The target was a bacterial UPF0033 domain-containing protein, possibly a single domain of it.

Target sequence: MRIDARGLSCPQPVLMTKKGVAESPNGVEVLVDNMTACNNVKKFLKNAGFNVTVEEVGDEEFLISSSK

Starting antibody Fv, with heavy and light chains each numbered sequentially: VH: EVQLVESGAEVKKPGASVKVSCKASGYNFKIYDIHWVRQAPGQRLEWMGWIFPANGRTKYSQKFQDRVTITRDTSASTAYMELSSLRSEDTAIYYCARPPFPGIIRGGRYGASGLEYWGQGTLVTVSS VL: QSALTQPASVSGSPGQSITISCTGTSSDVGYYNSVSWFQQHPGKAPKLMLYDVSKRPSGVSSRFSGSKSGNTASLTISGLQAEDEADYYCSSATSDEKYVFGGGTKLTVL

Backbone model:
């Protein structure tokens, strides 16, 4: 499951991620376009018990990957 | 402007393999899936698979999964489709295509969208 | 995954409206709002006419509209013109992140 959360303001990236993990319990991929959203989504996923990786995929664009 | 440019036509013998390239330009190659779709002469479109270039993750059609391999080279903004153990019924035009957006926008849906940009197609002819 | 079911052919006269159906299952057409429609003229690559059931890419005429109910999607072309004569394909994403095309419909404009 890949969630495109670019162009969205706080708290939408985290809310979309929360909805996504409810549907995909083994993890989600999330695209964000700023460091604040990246840090918030990463923190949410870590607190939810996922292993989290972050890749910069463009200028201020981040792919946040999660797994159990 | 978004462009997908495929490699040239190929003539192959049964049992060989073919590798078609798809060079992308005009957008961030890493974050849009690349799909491969074929069409035999006079036949319907068949979806073969997709790749997500950022991490190389793929999904394949069950029909092709034992013979198809989709790869990418992000430094070259190029995707590849390799089809092995060719048969005469694999004679077709092979297209690469890109969806209109990099994932599910709104509502958390995945990879849901059409194929907006298409390569010019690569004719692969398999004959003995 | 079986192809989505489309009628083999549809015909209409210039100025009329026609509808092409695309029937799948709860695991594809009925699972996401991901139905797309493609127009293909002979010898050309397919052209995206609609995506996400009813959305038009830039440059596609408003004569093309789409809808979905349950496991059946529909493409409607109003004000038929000679250049609308082509093959039309639907596609859908599946619940397992794959894709499937319909069998295609030949539209003849009489």
């Amino acid at each position: 499951m890949r969630i495109d959360a670019r162009g969205l303001s706080c708290p939408q990236p985290v809310l979309m991620t929360k909805k996504g993990v409810a549907e995909s319990p083994n993890g989600v991929e999330v695209l964000v376009d700023n460091m604040t959203a990246c840090n918030n989504v990463k923190k949410f996923l870590k607190n939810a018990g996922f292993n989290v990786t972050v890749e910069e995929v463009g200028d201020e664009e981040f792919l946040i990957s999660s797994s159990k | 402007e978004v462009q997908l440019v495929e490699s040239g036509a190929e003539v192959k013998k049964p049992g060989a393999s073919v590798k078609v390239s798809c060079k992308a330009s005009g957008y961030n190659f890493k974050i849009y899936d690349i799909h491969w779709v074929r069409q035999a002469p006079g036949q319907r479109l068949e979806w073969m698979g997709w790749i997500f270039p950022a991490n190389g993750r793929t999904k394949y059609s069950q029909k092709f999964q034992d013979r198809v391999t989709i790869t990418r080279d992000t430094s070259a903004s190029t995707a590849y489709m390799e089809l092995s153990s060719l048969r005469s019924e694999d004679t077709a035009i092979y297209y690469c295509a890109r969806p209109p957006f990099p994932g599910i926008i709104r509502g958390g849906r995945y990879g849901a969208s059409g194929l907006e940009y298409w390569g010019q197609g690569t004719l692969v002819t398999v004959s003995s | 995954q079986s192809a989505l079911t489309q009628p083999a052919s549809v015909s209409g006269s210039p100025g009329q409206s026609i509808t092409i159906s695309c029937t799948g299952t709860s695991s594809d057409v009925g699972y996401y709002n991901s139905v797309s429609w493609f127009q293909q003229h002979p010898g050309k690559a397919p052209k995206l006419m609609l995506y996400d059931v009813s959305k038009r890419p830039s440059g596609v005429s408003s004569r093309f509209s789409g809808s979905k109910s349950g496991n059946t999607a529909s493409l409607t072309i109003s004000g038929l013109q000679a250049e609308d004569e082509a093959d039309y394909y639907c596609s859908s994403a599946t619940s397992d992140e794959k894709y499937v095309f319909g069998g295609g419909t030949k539209l003849t404009v009489l």

All structures and binding outcomes here were computed, with no experimental measurements behind them.

## Step 1: heavy 57 and 102

Within the binder, heavy p.Arg57Asn/p.Pro102Ser decreased predicted affinity for the target. Heavy Arg57, in CDR-H2, had formed a salt bridge with target Glu29 despite lying near the like-charged target Arg2; the shorter, neutral asparagine only grazed Glu29. Heavy Pro102, in CDR-H3, had rested against target Asp4, Arg6 and Leu31, which serine merely brushed. Heavy Lys30 also lost its packing on target Val57. Any of these losses could have contributed, and the starting design remained the incumbent.

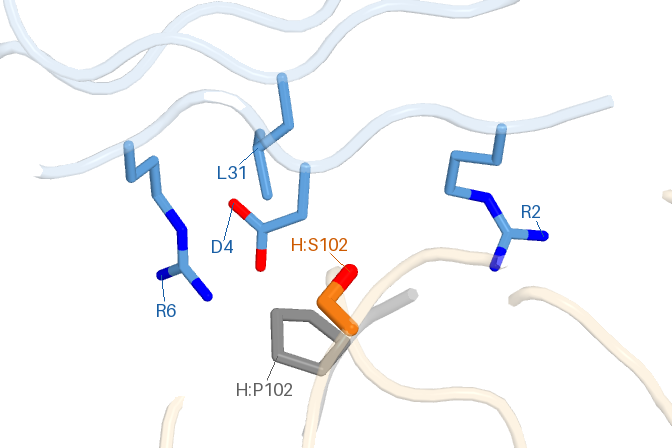
Heavy p.Pro102Ser by target Arg2, Asp4, Arg6 and Leu31, with the old side chain gray, the new one orange and target residues blue. Dashes in these pictures mark polar contacts in a single prediction; the description keeps to bonds found in a majority of the models.

## Step 2: heavy 30 and 104, light 97

Heavy p.Lys30Tyr/p.Ile104Asp with light p.Glu97Asn greatly destabilized the modelled complex, leaving no reliable pose. Heavy Lys30, in CDR-H1, had paired with target Glu55 and lain against target Val57, and tyrosine could not supply its charge. Light Glu97, in CDR-L3, had hydrogen-bonded to the backbone of target Met1, perhaps beyond asparagine's reach. Heavy Ile104 had only skimmed target Arg2.

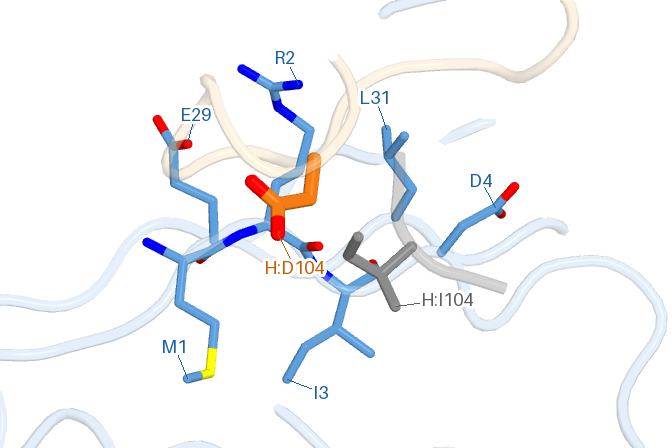
Heavy p.Ile104Asp near target Met1, Arg2, Ile3 and Asp4.

## Step 3: heavy 28, 52 and 102

With heavy p.Asn28Leu/p.Phe52His/p.Pro102Leu, the binder was predicted to bind far less readily and could not be placed with confidence. Heavy Asn28 had hydrogen-bonded to target Glu61 and the target Val57 backbone, which a leucine side chain cannot do. Histidine offered less nonpolar surface where heavy Phe52 had covered target Arg2 and Leu63. Leucine also removed the rigid ring of heavy Pro102.

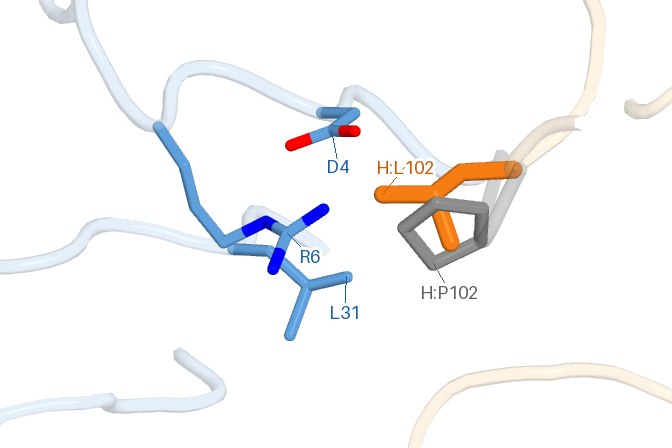
Heavy p.Pro102Leu near target Asp4, Arg6 and Leu31.

## Step 4: heavy 28, 31 and 104

The heavy p.Asn28Asp/p.Ile31Leu/p.Ile104Arg replacements sharply decreased predicted affinity, and no dependable pose emerged. Aspartate lacked the amide donor of heavy Asn28 and would have brought negative charge toward target Glu61. Leucine reshaped heavy Ile31, which had fitted against target Leu31 and Val57, while arginine at heavy 104 risked repelling target Arg2. Their separate costs were unknown.

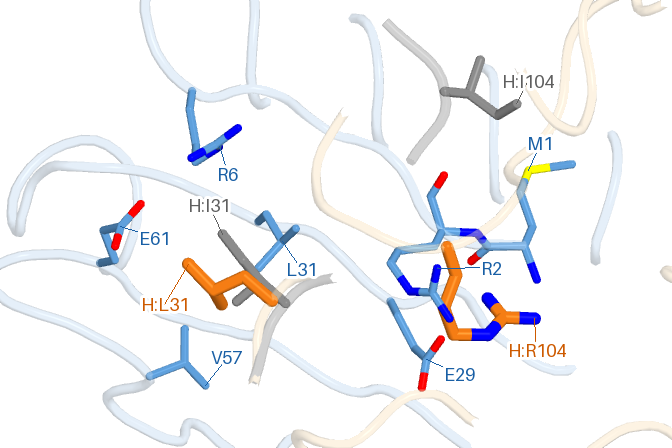
Heavy p.Ile31Leu/p.Ile104Arg near target Arg2, Leu31 and Val57.

## Step 5: heavy 55, 109 and 110

The computed outcome of heavy p.Asn55Tyr/p.Arg109Lys/p.Tyr110Leu was a much less stable complex with no trustworthy arrangement. Of the three original residues, only heavy Asn55 had held a steady contact, a hydrogen bond to target Glu29. A bulky tyrosine may not have preserved that geometry, although the two CDR-H3 replacements could also have disturbed their loop.

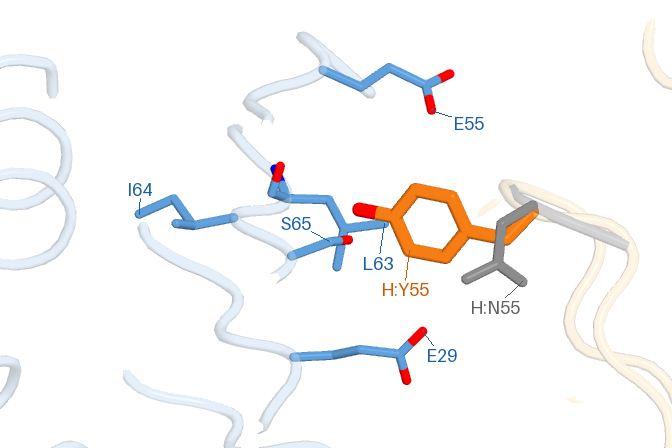
Heavy p.Asn55Tyr near target Glu29, Glu55 and Leu63.

## Step 6: heavy 57 and 110

Carrying heavy p.Arg57Glu/p.Tyr110Arg, the binder was expected to bind much less readily, and its position became uncertain. Charge reversal at heavy 57 put an acid where arginine had paired with target Glu29. Any attraction to the neighboring target Arg2 apparently failed to compensate. Heavy Tyr110 had made no lasting contact, so its share was unclear.

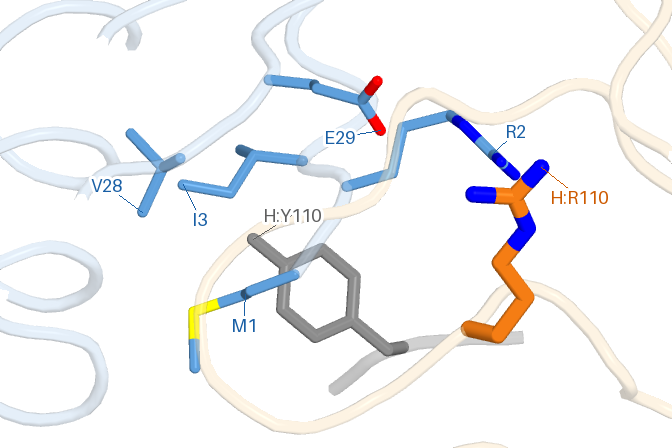
Heavy p.Tyr110Arg near target Met1, Arg2 and Glu29.

## Step 7: heavy 28, 52 and 108

Within the binder, heavy p.Asn28Arg/p.Phe52Lys/p.Gly108Ser caused a large drop in predicted affinity, with no credible pose. Lysine replaced the aromatic ring of heavy Phe52 with a positive charge beside target Arg2, probably a poor match. Arginine may have been too long to reproduce the hydrogen bonds of heavy Asn28. Heavy Gly108 had not engaged the target steadily.

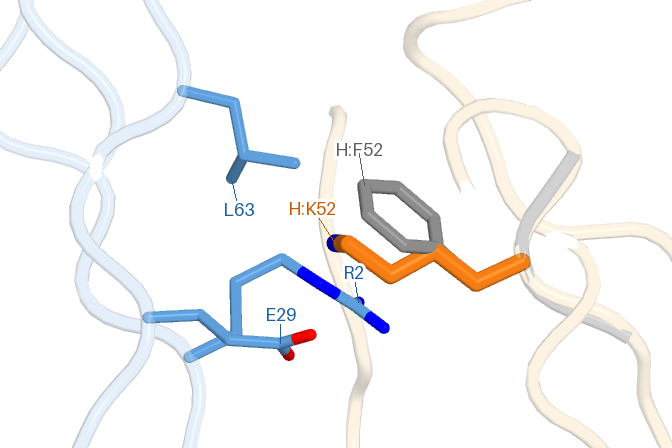
Heavy p.Phe52Lys near target Arg2, Glu29 and Leu63.

## Step 8: heavy 103, 107 and 110

Heavy p.Gly103Ser/p.Gly107Leu/p.Tyr110Phe strongly destabilized the predicted complex, which had no well-defined pose. The old contacts did not explain this: heavy Gly103 had just brushed target Asp4, and the other two had no steady partner. Glycine permits backbone angles that other residues disfavor, so losing two may have altered the shape of CDR-H3.

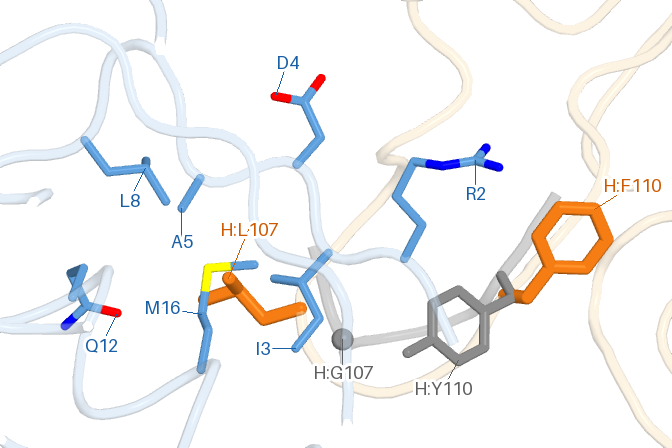
Heavy p.Gly107Leu/p.Tyr110Phe near target Arg2, Asp4, Leu8 and Met16.

## Step 9: heavy 33, 57 and 110

With heavy p.Asp33Tyr/p.Arg57Ser/p.Tyr110Phe, predicted binding came far less readily, and no pose was convincing. Two salt bridges lost their binder partners at once: heavy Asp33 with target Arg2, and heavy Arg57 with target Glu29. That seemed likelier to matter than removing a hydroxyl from heavy Tyr110.

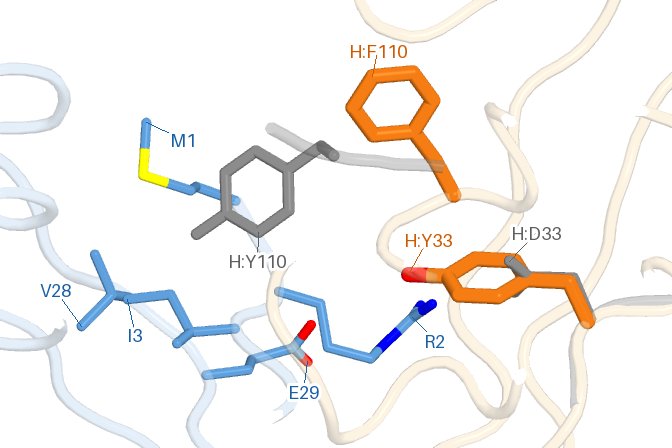
Heavy p.Asp33Tyr/p.Tyr110Phe near target Met1, Arg2 and Glu29.

## Step 10: heavy 33, 52 and 54

The heavy p.Asp33Ser/p.Phe52Gly/p.Ala54Arg replacements greatly decreased predicted affinity and left the docking unresolved. Target Arg2 stood to lose both its charge partner, heavy Asp33, and its aromatic cover, heavy Phe52. Heavy Ala54 had sat in light contact with target Glu55, Val57 and Leu63, where arginine may have been too large.

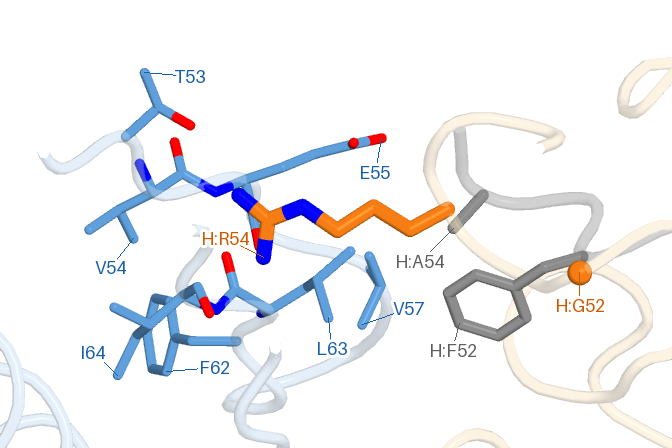
Heavy p.Phe52Gly/p.Ala54Arg near target Glu55, Val57 and Leu63.

## Step 11: heavy 57 and 102, light 93

The outcome of heavy p.Arg57Asn/p.Pro102Ser with light p.Ala93Leu was a less stable predicted complex. Unlike in step 1, heavy Ser102 engaged well, hydrogen-bonding to target Arg6 and, through backbone, to target Arg2, while resting on target Asp4. Heavy Ile104 gained packing on target Arg2, and light 93 made no steady contact before or after. The salt bridge to target Glu29 was again missing, a plausible common cause. The starting design was still the incumbent.

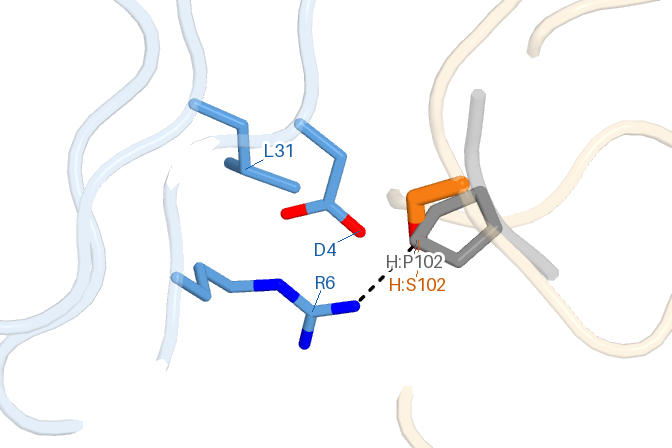
Heavy p.Pro102Ser by target Asp4, Arg6 and Leu31.

## Step 12: heavy 108 and 109, light 31

Given heavy p.Gly108Asp/p.Arg109Lys and light p.Tyr31Trp, the binder was predicted to bind more readily, and this design became the incumbent. None of the original residues had held a steady contact. Heavy Asp108 now grazed target Gln12, Met16 and Lys19, while the other two remained unengaged.

So faint a contact hardly explained the gain, though attraction to target Lys19 or a shift in CDR-H3 may have helped. In this model, heavy Ile104 and Ile105 both formed backbone-to-backbone hydrogen bonds with target Arg2, and Ile105 did so with target Asp4 too.

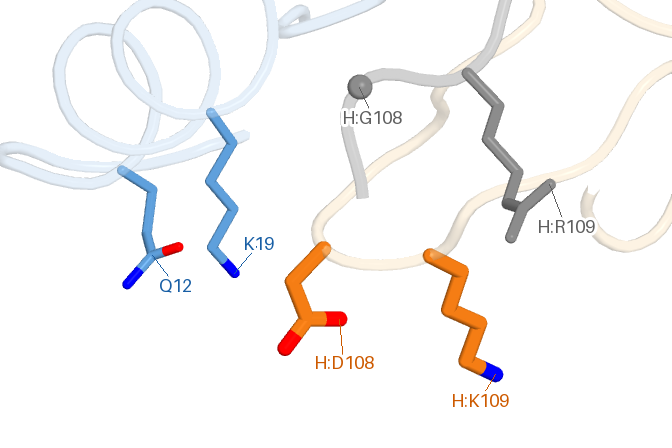
Heavy p.Gly108Asp/p.Arg109Lys by target Gln12 and Lys19.

## Step 13: heavy 33, 103 and 104

Within the new incumbent, heavy p.Asp33Tyr/p.Gly103Arg/p.Ile104Phe steeply decreased predicted affinity, leaving no reliable pose. Tyrosine again removed the charge that paired with target Arg2, and arginine at heavy 103 added a like charge nearby. The two larger CDR-H3 side chains may also have displaced the backbone bond between heavy 104 and target Arg2.

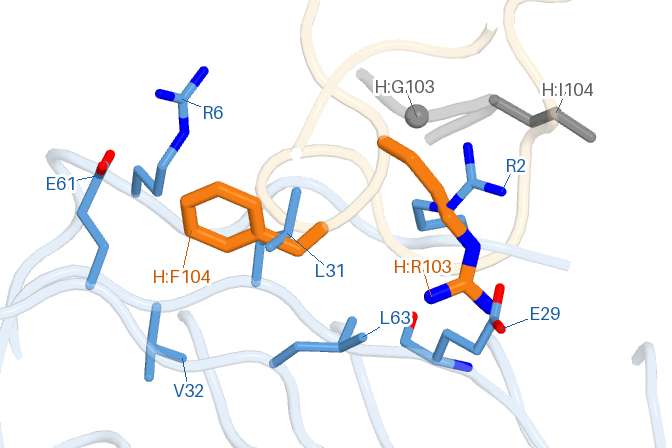
Heavy p.Gly103Arg/p.Ile104Phe near target Arg2, Arg6, Glu29 and Leu31.

## Step 14: heavy 28 and 57, light 32

Heavy p.Asn28Glu/p.Arg57Ser with light p.Tyr32Glu greatly destabilized the modelled complex, and the binder adopted a different pose. Heavy 28 left target Val57 and Glu61 for the target's helix, forming a salt bridge with Lys19 and a backbone hydrogen bond with the like-charged Glu23. Heavy 57 lost its salt bridge to target Glu29, and light 32 its hydrogen bond to target Glu23. The new contacts evidently did not make up for the old site.

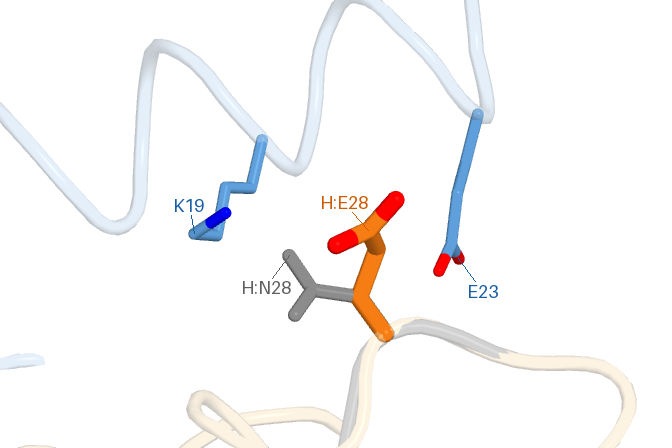
Heavy p.Asn28Glu by target Lys19 and Glu23.

## Step 15: heavy 33 and 107

With heavy p.Asp33Ser/p.Gly107Ser, the binder was expected to bind far less readily and had no dependable placement. Serine could not keep the salt bridge from heavy 33 to target Arg2. Heavy Gly107 had skimmed target Asp4, Leu8 and Met16, where even a small side chain might have crowded the loop. Either replacement could have been responsible.

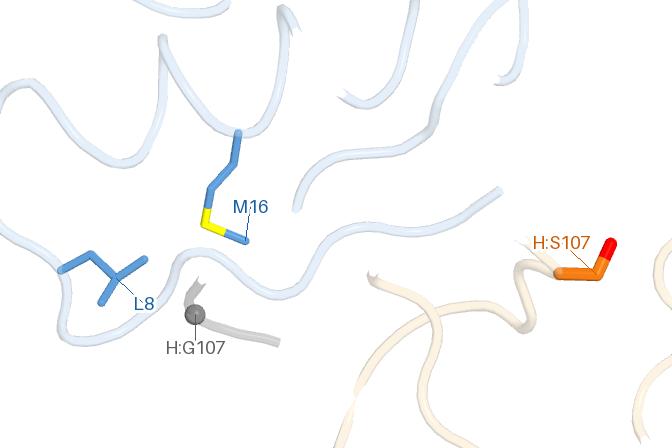
Heavy p.Gly107Ser near target Leu8 and Met16.

## Step 16: heavy 31 and 102

The heavy p.Ile31Val/p.Pro102Ser replacements increased predicted affinity and were carried forward in a new incumbent. Heavy Val31 kept isoleucine's packing on target Leu31 and Val57. Heavy Ser102 gave up proline's contact with target Leu31, retained those with target Arg2 and Asp4, and added a hydrogen bond to target Arg6. Heavy Ile104 gained a backbone bond to target Asp4, while heavy Ile105 lost its bonds to the strand and its packing on target Met1.

Serine had fared differently in steps 1 and 11, suggesting that losing heavy Arg57 had been the problem there. The backgrounds differed, however, and neither replacement here was tested alone.

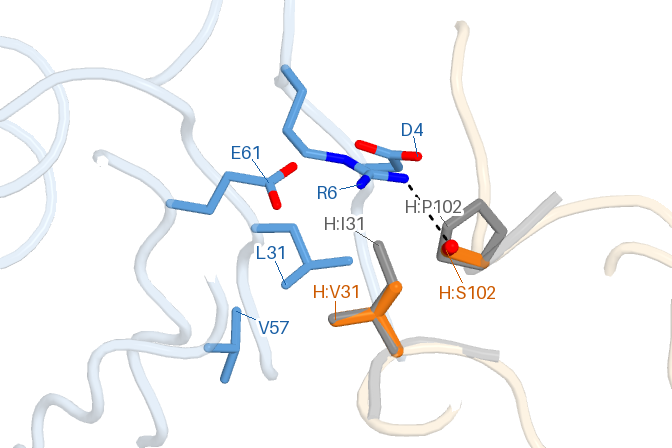
Heavy p.Ile31Val/p.Pro102Ser by target Asp4, Arg6, Leu31 and Val57.

## Step 17: heavy 102, light 97

The computed outcome of heavy p.Ser102Gly with light p.Glu97Gln was a much less stable complex. Heavy Gly102 made backbone bonds to target Arg2 and Asp4 but lost serine's bond to target Arg6 and its packing. Light Gln97 kept the backbone bond to target Met1 and also packed against it. Heavy Ile105 regained its former contacts, whereas heavy Lys30, Ile104 and Tyr110 lost contacts with target Val57, Asp4 and Met1, respectively. A looser loop or the missing glutamate charge may have contributed.

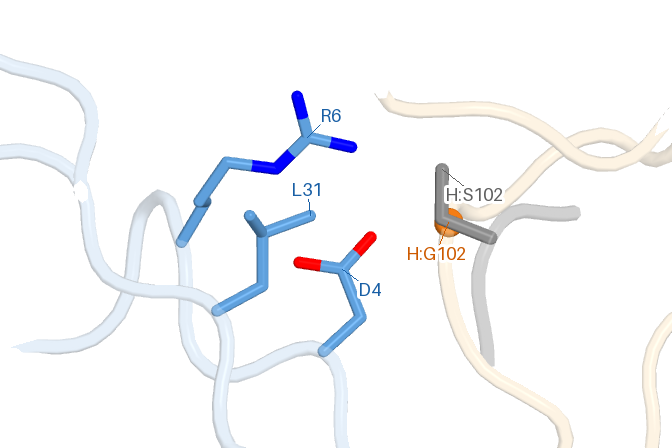
Heavy p.Ser102Gly by target Asp4, Arg6 and Leu31.

## Final design

The best design came from step 16. It combined heavy p.Ile31Val/p.Pro102Ser/p.Gly108Asp/p.Arg109Lys with light p.Tyr31Trp, had a confidently modelled interface, and was predicted to bind better than the start.

Final sequence: VH: EVQLVESGAEVKKPGASVKVSCKASGYNFKVYDIHWVRQAPGQRLEWMGWIFPANGRTKYSQKFQDRVTITRDTSASTAYMELSSLRSEDTAIYYCARPPFSGIIRGDKYGASGLEYWGQGTLVTVSS VL: QSALTQPASVSGSPGQSITISCTGTSSDVGWYNSVSWFQQHPGKAPKLMLYDVSKRPSGVSSRFSGSKSGNTASLTISGLQAEDEADYYCSSATSDEKYVFGGGTKLTVL

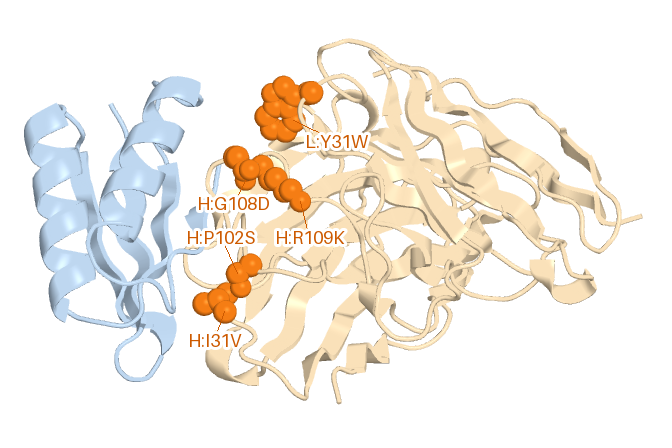
The final complex, with the target pale blue, the binder pale orange and side chains that differ from the start as orange spheres.

## What the target wanted

The predictions favored complementary charges on the target's strands: an acid at heavy 33 for target Arg2, and arginine at heavy 57 for target Glu29, supported by heavy Asn55. Aromatic heavy Phe52 covered target Arg2 and Leu63. In CDR-H1, a β-branched hydrophobic residue at heavy 31 fitted target Leu31 and Val57, with heavy Lys30 packing on Val57 and heavy Asn28 bonding to its backbone.

In CDR-H3, the models favored a small hydroxyl side chain at heavy 102 for target Arg6, and backbone pairing of heavy Ile104 with target Arg2 and Asp4. Heavy Tyr110 lay against target Met1 and Glu23, and light Glu97 held the Met1 backbone.

The predictions argued against removing either salt bridge, losing the ring at heavy 52, replacing heavy Asn28 or Ile104, or adding side chains at heavy Gly103 and Gly107. Because every step combined replacements, these preferences remained inferences from grouped changes.